The target was a toxin of the PemK/MazF family, a group of proteins known from bacterial toxin-antitoxin systems. The site lay mostly on its beta strands and a neighboring loop, where aromatic and aliphatic side chains mixed with positively charged ones.

Target sequence: MRKGEVWVYYDRDSQKLRPAVVVGNKLLETDNDVVIAKLTSHEPRNEYDIKLEKWKEYGLRNESTVRCSKLFTLKEHELRFYVAQIDEEMTEKIKQTITRYILD

The starting design was a minibinder of 92 residues: SKEKEKIAKELIKEVKEMPGLSEDVKKFLEIAEKNAKKALNLLEAYAQYANDGKPLESEEEQLEIVRKILSGEIPMPPSIRKAMERELEENQ

Modelled complex:
């Protein structure tokens, strides 16, 4: 898995399958985890939300916003299927927004 | 489980006997040859995702959607095509 990939995963909070963006992909010998940022169908609510204008091109079902402040650690097998790779410019923006969120 | 693997293998046998297999179905069969249960799980996850992300009422209902995709009654969704292509690339 690579940063900027969109995958469908089981979201325990809503108890259904939802898309998410992979933002952490370091595999450790002791831990086989990935970090995702949640996607929501709502408009951006704060400076750490990034709207994906190309959501339809990516094959998402709805308008989608990356919530760079909503980070979750998952086991790799909780990712069910691949949807798309977000373009490099947007992936870099997501990474930098997450970094800013963590450091602020 | 062994039951799901049996169901997957029976489905693959049915699909192989269909006339005029599409390129998308051929990709599904290539994945299934290596891991029949994984191939079925992929399409079942899509069926659930397409159902507003919620489980369908029964496993039989999920399998019916899977059969419709593989027979061409429902087109292979672009996201599933991409997922299959990725799976094939990672296993080379």
């Amino acid at each position: 898995m690579r940063k900027g990939e969109v995958w469908v995963y089981y979201d325990r909070d809503s108890q259904k399958l939802r898309p998410a963006v992979v933002v952490g992909n370091k595999l450790l010998e002791t831990d086989n985890d990935v970090v995702i940022a949640k996607l929501t169908s709502h408009e951006p609510r704060n400076e750490y939300d990034i709207k994906l204008e190309k959501w339809k091109e990516y094959g998402l079902r709805n308008e989608s916003t990356v919530r760079c402040s909503k980070l979750f650690t998952l086991k790799e097998h909780e990712l069910r299927f691949y949807v798309a790779q977000i373009d490099e410019e947007m992936t870099e923006k997501i990474k930098q927004t997450i970094t800013r969120y963590i450091l602020d | 489980s062994k039951e799901k693997e049996k169901i997957a293998k029976e489905l693959i046998k049915e699909v192989k006997e269909m006339p005029g297999l599409s390129e998308d179905v051929k990709k599904f069969l290539e994945i299934a040859e290596k891991n029949a249960k994984k191939a079925l799980n992929l399409l079942e996850a899509y069926a659930q995702y397409a159902n507003d992300g919620k489980p369908l009422e029964s496993e039989e209902e999920q399998l019916e959607i899977v059969r419709k995709i593989l027979s061409g009654e429902i087109p292979m969704p672009p996201s599933i095509r991409k997922a299959m292509e990725r799976e094939l690339e990672e296993n080379q």

All structures and outcomes here were computed rather than measured, with each effect on binding judged from a predicted complex.

In the starting model, the binder's third helix placed Leu42, Ala45 and Tyr49 against target Phe81. The following loop ran past target Lys16 and Leu17, while the fifth helix met target Trp7, Phe81 and Tyr82. Each mutant was made from the best design so far, called the incumbent, and compared with it.

## Mutant 1: A45R

Predicted binding after A45R was worse than that of the incumbent. Binder Ala45, in the third helix, had rested against target Arg80 and Phe81, and with arginine there the complex could not be modelled reliably. A long, positive side chain may have been hard to accommodate beside the target's own arginine. The starting design was retained.

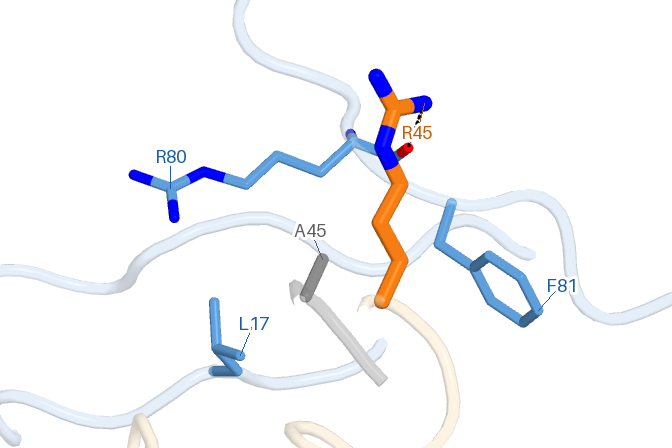
Close-up of A45R, with the old side chain in gray, the new one in orange, and target Leu17, Arg80 and Phe81 in blue. These views use one predicted model apiece and draw its polar contacts as dashes; a bond that most other predictions lack is treated as absent in the text.

## Mutant 2: L42F and G53E

For L42F with G53E, the computed verdict on binding was unfavorable. Binder Leu42 had touched target Phe81, and the loop residue Gly53 had formed a backbone-to-backbone hydrogen bond with target Leu17. The mutant had no dependable placement and was dropped. Phenylalanine could have crowded the interface, or glutamate could have disfavored a loop shape open to glycine, but neither was tested alone.

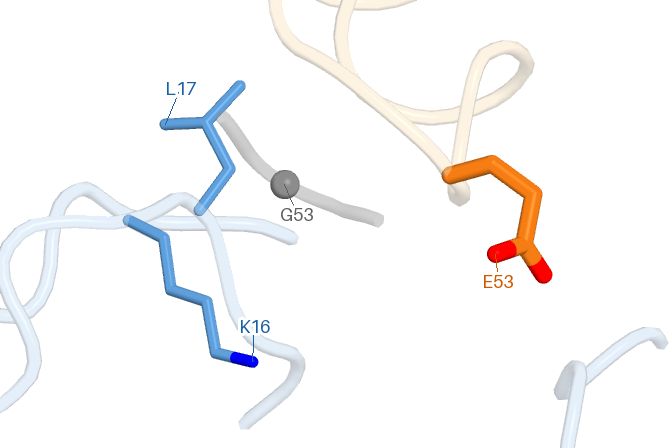
G53E beside target Lys16 and Leu17, with the mutant laid onto the earlier design's pose.

## Mutant 3: A45G

The A45G mutant was expected to bind less tightly than the incumbent. It removed the methyl group that had met target Arg80 and Phe81, and the prediction settled on no trustworthy arrangement. Glycine offers less packing surface and tends to destabilize helices, and either could have contributed. Alanine stayed.

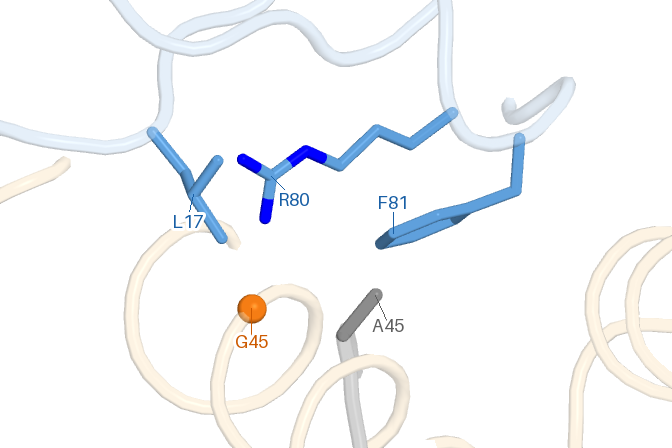
A45G with target Leu17, Arg80 and Phe81.

## Mutant 4: N91L

Carrying N91L, the binder was predicted to attach far more firmly. The position lay in a loop near the binder's C terminus, and neither asparagine nor leucine made lasting contact with the target.

The interface changed elsewhere. Binder Tyr49 gained a hydrogen bond to the backbone of target Arg61, the backbone of binder Ala50 bonded to that same arginine, and binder Pro77 settled against target Gly59. Meanwhile, binder Lys82 left target Tyr82, and binder Arg86 lost its salt bridge to target Glu5 and its contact with Trp7. The effect was presumably indirect, and the contacts did not reveal how leucine caused it. This mutant became the incumbent.

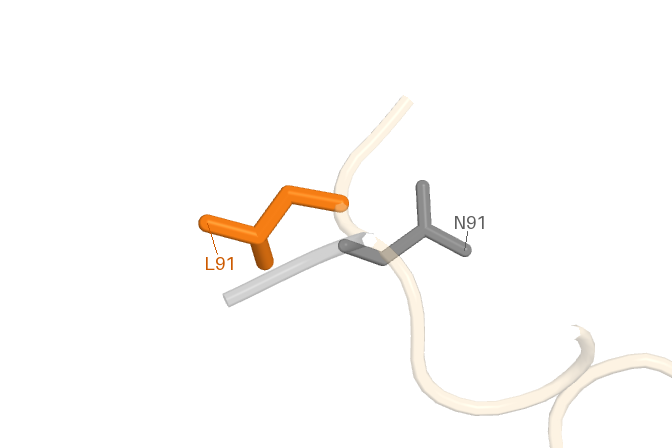
N91L, with no target residue close enough to be drawn.

## Mutant 5: P55D

Modelled binding after P55D was far worse than the incumbent's. Binder Pro55 had no persistent target contact, yet its replacement left the docking uncertain. Proline restricts the backbone, so it may have braced the adjoining stretch of loop that met target Lys16 and Leu17. The mutation was discarded.

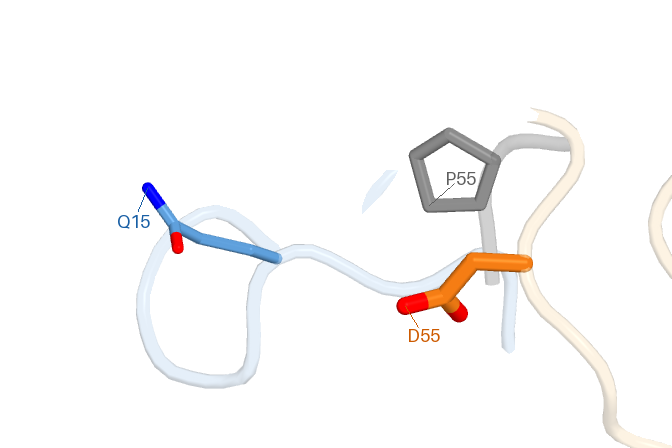
P55D near target Gln15, with the mutant superimposed on the earlier design's pose.

## Mutant 6: M84L

The predicted effect of M84L on binding was strongly unfavorable. In the incumbent, Met84 of the fifth helix lay against target Phe81. Leucine only grazed that ring, and binder Ile80 lost its contact with it too. Both methionine and leucine are hydrophobic, which suggested that the reach and flexibility of the unbranched chain mattered. Methionine was kept.

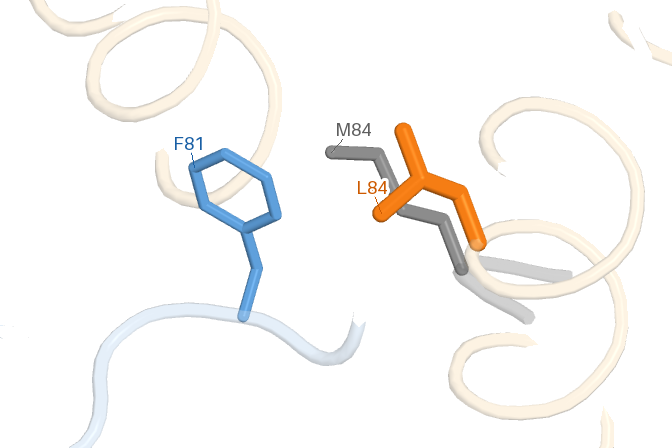
M84L next to target Phe81.

## Mutant 7: A45V

The A45V mutant was expected to bind about as well as the incumbent. Valine preserved the packing with target Arg80 and Phe81, although binder Tyr49 lost its hydrogen bond to target Arg61 and binder Met84 parted from Phe81. Taken with the arginine and glycine results, this suggested that the position suited a small nonpolar side chain, with nothing gained from extra bulk. The incumbent was unchanged.

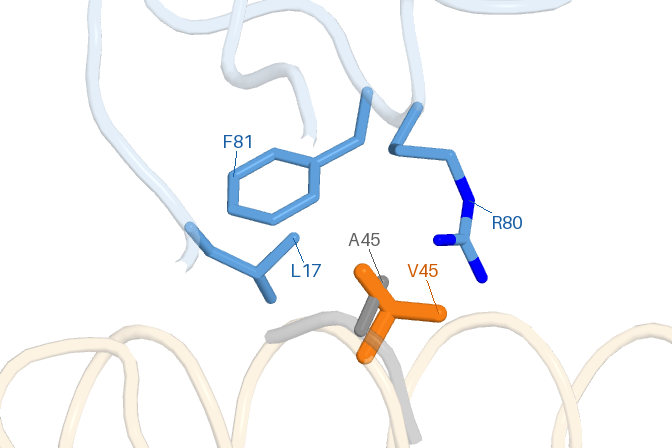
A45V among target Leu17, Arg80 and Phe81.

## Mutant 8: A50L and L56P

With A50L and L56P, the binder was predicted to hold the target more firmly. In the third helix, Ala50 had hydrogen-bonded through its backbone to target Arg61, whereas Leu50 only brushed that residue. Binder Asp52, however, gained a salt bridge to Arg61 alongside its existing pairing with target Lys16.

Binder position 56, in a loop, made no stable target contact before or after. Proline might have stiffened the loop, or Leu50 might have helped orient the arginine, but their contributions could not be separated. Both mutations joined N91L in the new incumbent.

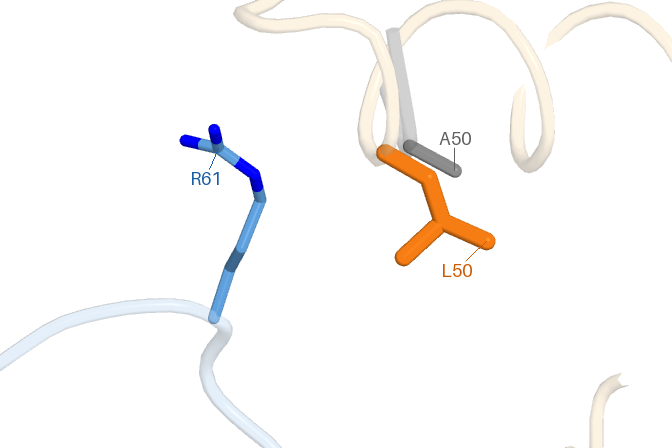
A50L beside target Arg61.

## Mutant 9: M84K

Computed binding after M84K fell far below that of the incumbent. Lysine gave up methionine's contact with target Phe81, and the binder shifted on the target. Binder Pro77 left target Gly59, binder Ile80 left Phe81, and binder Ser79 exchanged its hydrogen bond to the backbone of target Val83 for contact with Tyr82. Lysine is long but charged, and leucine nonpolar but shorter, so the position appeared to need both reach and hydrophobicity. Met84 again stayed.

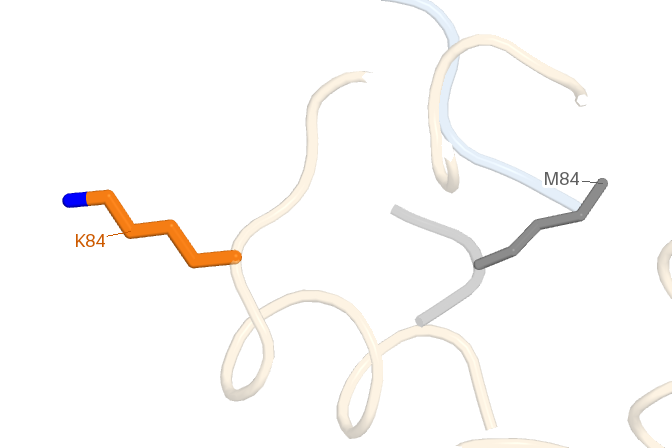
M84K, with the old binder laid onto the new pose and no target residue near enough to be drawn.

## Mutant 10: L50I and P77N

For L50I with P77N, the modelled binding verdict was unfavorable. Isoleucine, like leucine, made only glancing contact with target Arg61. In the binder loop before the fifth helix, Pro77 had fitted against target Gly59, which asparagine scarcely reached. The salt bridge from binder Asp52 to Arg61 and the hydrogen bond from binder Ser79 to target Val83 also disappeared. A proline ring plausibly suited the exposed backbone of a glycine, but either mutation could have caused the decline, and neither was kept.

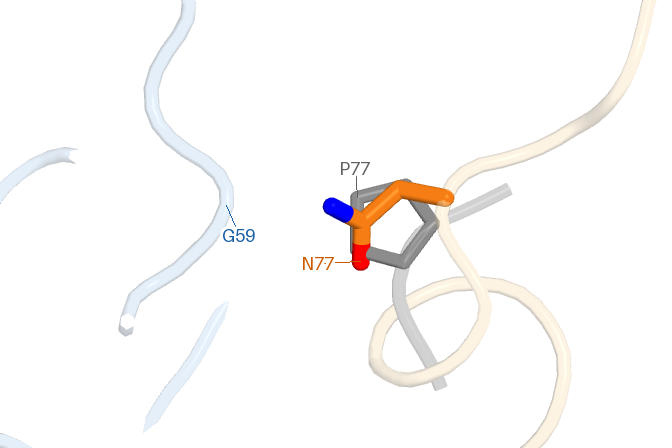
P77N next to target Gly59.

## Mutant 11: D52T and A83I

The mutant combining D52T and A83I was expected to bind far less tightly than the incumbent. Binder Asp52 had bridged target Lys16 and Arg61, while Ala83 in the fifth helix had leaned on target Tyr82. No reliable complex emerged, and the pair was rejected. Neutral threonine could not supply those salt bridges, and isoleucine may have crowded the tyrosine, so both mutations remained possible causes.

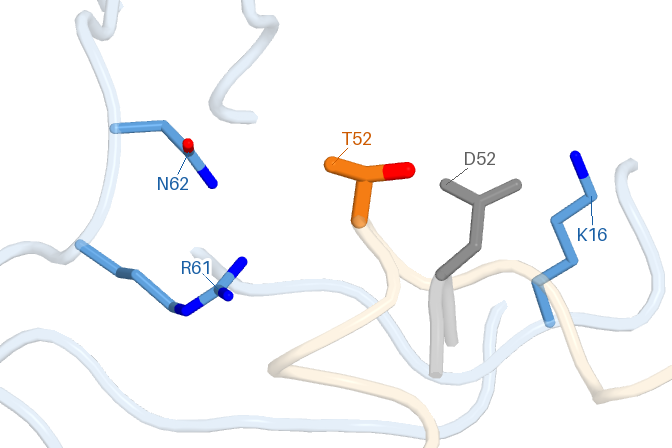
D52T with target Lys16, Arg61 and Asn62.

## Mutant 12: S79K

Bearing S79K, the binder was predicted to attach less firmly. Ser79, in the fifth helix, had hydrogen-bonded to the backbone of target Val83 and nestled against Ala84. Lysine merely skimmed target Glu57, Tyr58 and Tyr82.

Target Arg61 also lost its hydrogen bond with binder Tyr49 and its salt bridge with Asp52, and binder Pro77 left target Gly59. New contacts from binder Tyr49 to target Val83 and from binder Glu87 to target Trp7 evidently did not compensate. Serine, whose short hydroxyl-bearing side chain seemed to fit close to the target backbone, was retained.

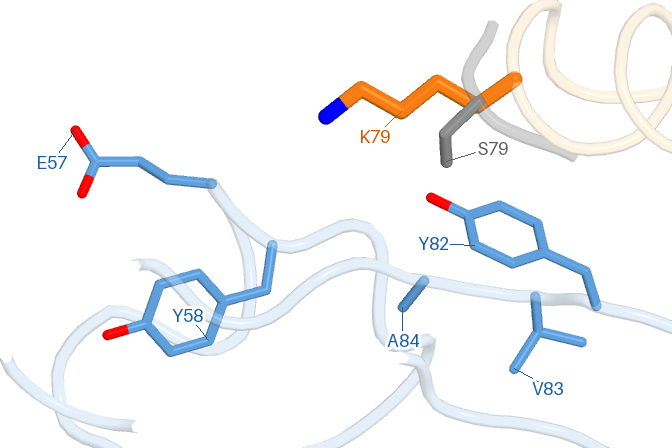
S79K with target Glu57, Tyr58, Tyr82, Val83 and Ala84.

## Mutant 13: Q48W

Predicted binding after Q48W was much worse than the incumbent's. Glutamine and tryptophan both lay against target Leu17 from the binder's third helix, and no other contacts changed, so the contacts left this large loss unexplained. The mutation was not carried forward.

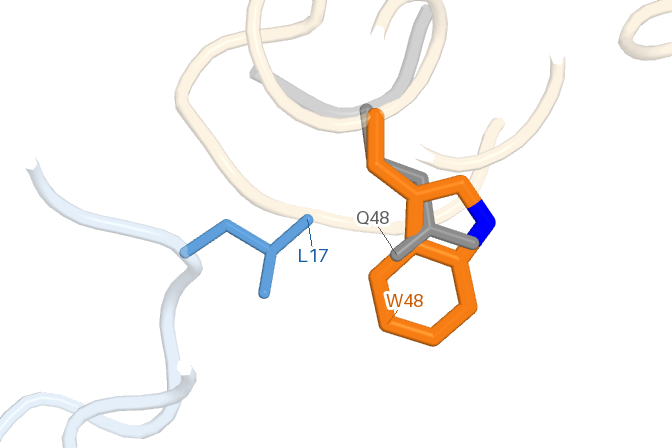
Q48W beside target Leu17.

## Mutant 14: A83G

For A83G, the computed verdict on binding was favorable. Removing the methyl group left only faint contact with target Tyr82, while binder Glu87, a helical turn away, came to rest on target Trp7. The smaller residue may have let the fifth helix sit more comfortably. That reading was compatible with the A83I result, although D52T had confounded that test. A83G entered the incumbent.

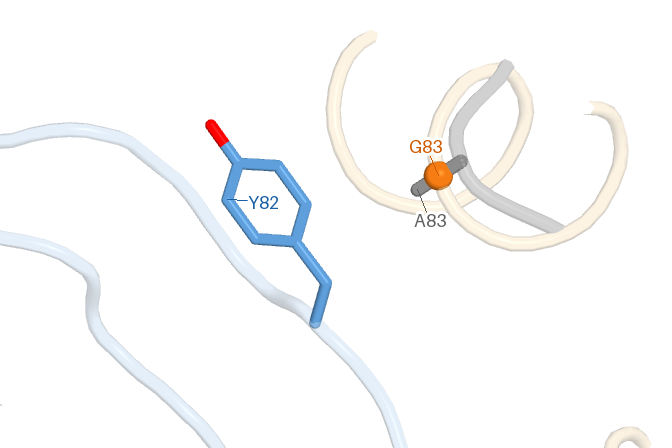
A83G next to target Tyr82.

## Mutant 15: Y49A

The Y49A mutant was expected to bind much less tightly than the incumbent. Binder Tyr49 had reached from the third helix to target Val8, Arg61 and Phe81, and had hydrogen-bonded to the Arg61 backbone. With alanine, the binder could not be placed with confidence, probably because both the broad ring and its hydroxyl were gone. Tyrosine was kept.

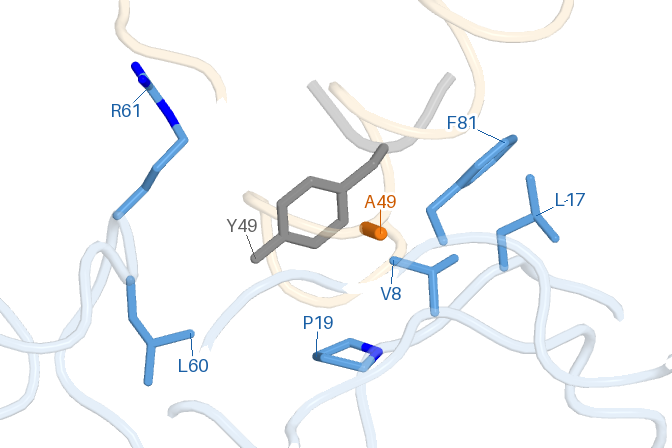
Y49A among target Val8, Leu17, Pro19, Leu60, Arg61 and Phe81.

## Mutant 16: Y49I and S79E

Carrying Y49I and S79E, the binder was predicted to attach far less firmly. In the incumbent, Tyr49 joined nonpolar packing to a hydrogen bond, and Ser79 now bonded to the backbones of target Tyr58 and Val83. The mutant yielded no credible binding geometry and was set aside. Isoleucine lacks tyrosine's reach and hydroxyl, and charged glutamate cannot donate a hydrogen bond as serine does. Both positions had proved sensitive on their own, so either mutation could have been responsible.

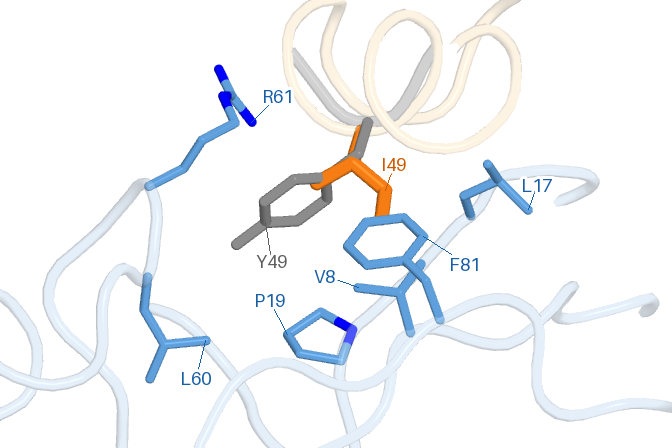
Y49I with target Val8, Leu17, Pro19, Leu60, Arg61 and Phe81, the mutant overlaid on the earlier design's pose.

## The resulting design and its lessons

The best design was mutant 14, which carried A50L, L56P, A83G and N91L. Its interface was modelled with confidence, and its predicted binding was far better than that of the starting design.

Final sequence: SKEKEKIAKELIKEVKEMPGLSEDVKKFLEIAEKNAKKALNLLEAYAQYLNDGKPPESEEEQLEIVRKILSGEIPMPPSIRKGMERELEELQ

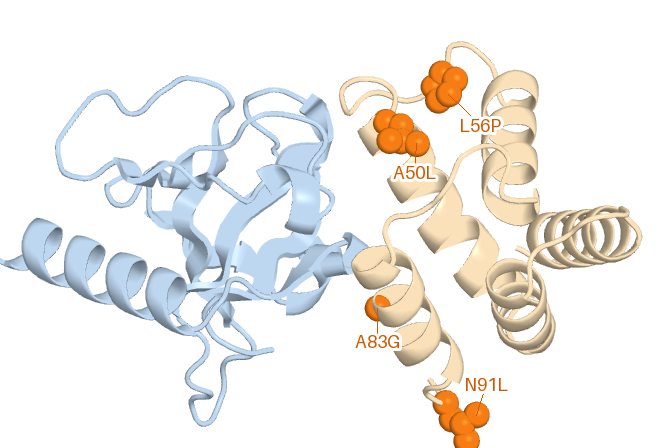
The whole final complex, with the target in pale blue, the binder in pale orange, and side chains that differ from the start as orange spheres.

The predictions favored a binder that covered target Phe81 with closely fitting side chains: a small nonpolar residue at position 45, tyrosine at 49 and methionine at 84, accompanied by Tyr46 and Ile80. Around that patch, they favored hydroxyl groups on binder Tyr49 and Ser79 that could reach the target backbone. The preferred designs also set acidic Asp52 between target Lys16 and Arg61, Gly53 along target Leu17, and Pro77 against target Gly59, though these binder positions were only tested alongside other mutations.

The models also preferred glycine at binder position 83, the pairing of Leu50 with Pro56, and both Pro55 and Leu91 despite their lack of steady target contact. They argued against arginine or glycine at 45, tryptophan at 48, loss of the tyrosine at 49, aspartate at 55, lysine at 79 or 84, and even the seemingly conservative leucine at 84.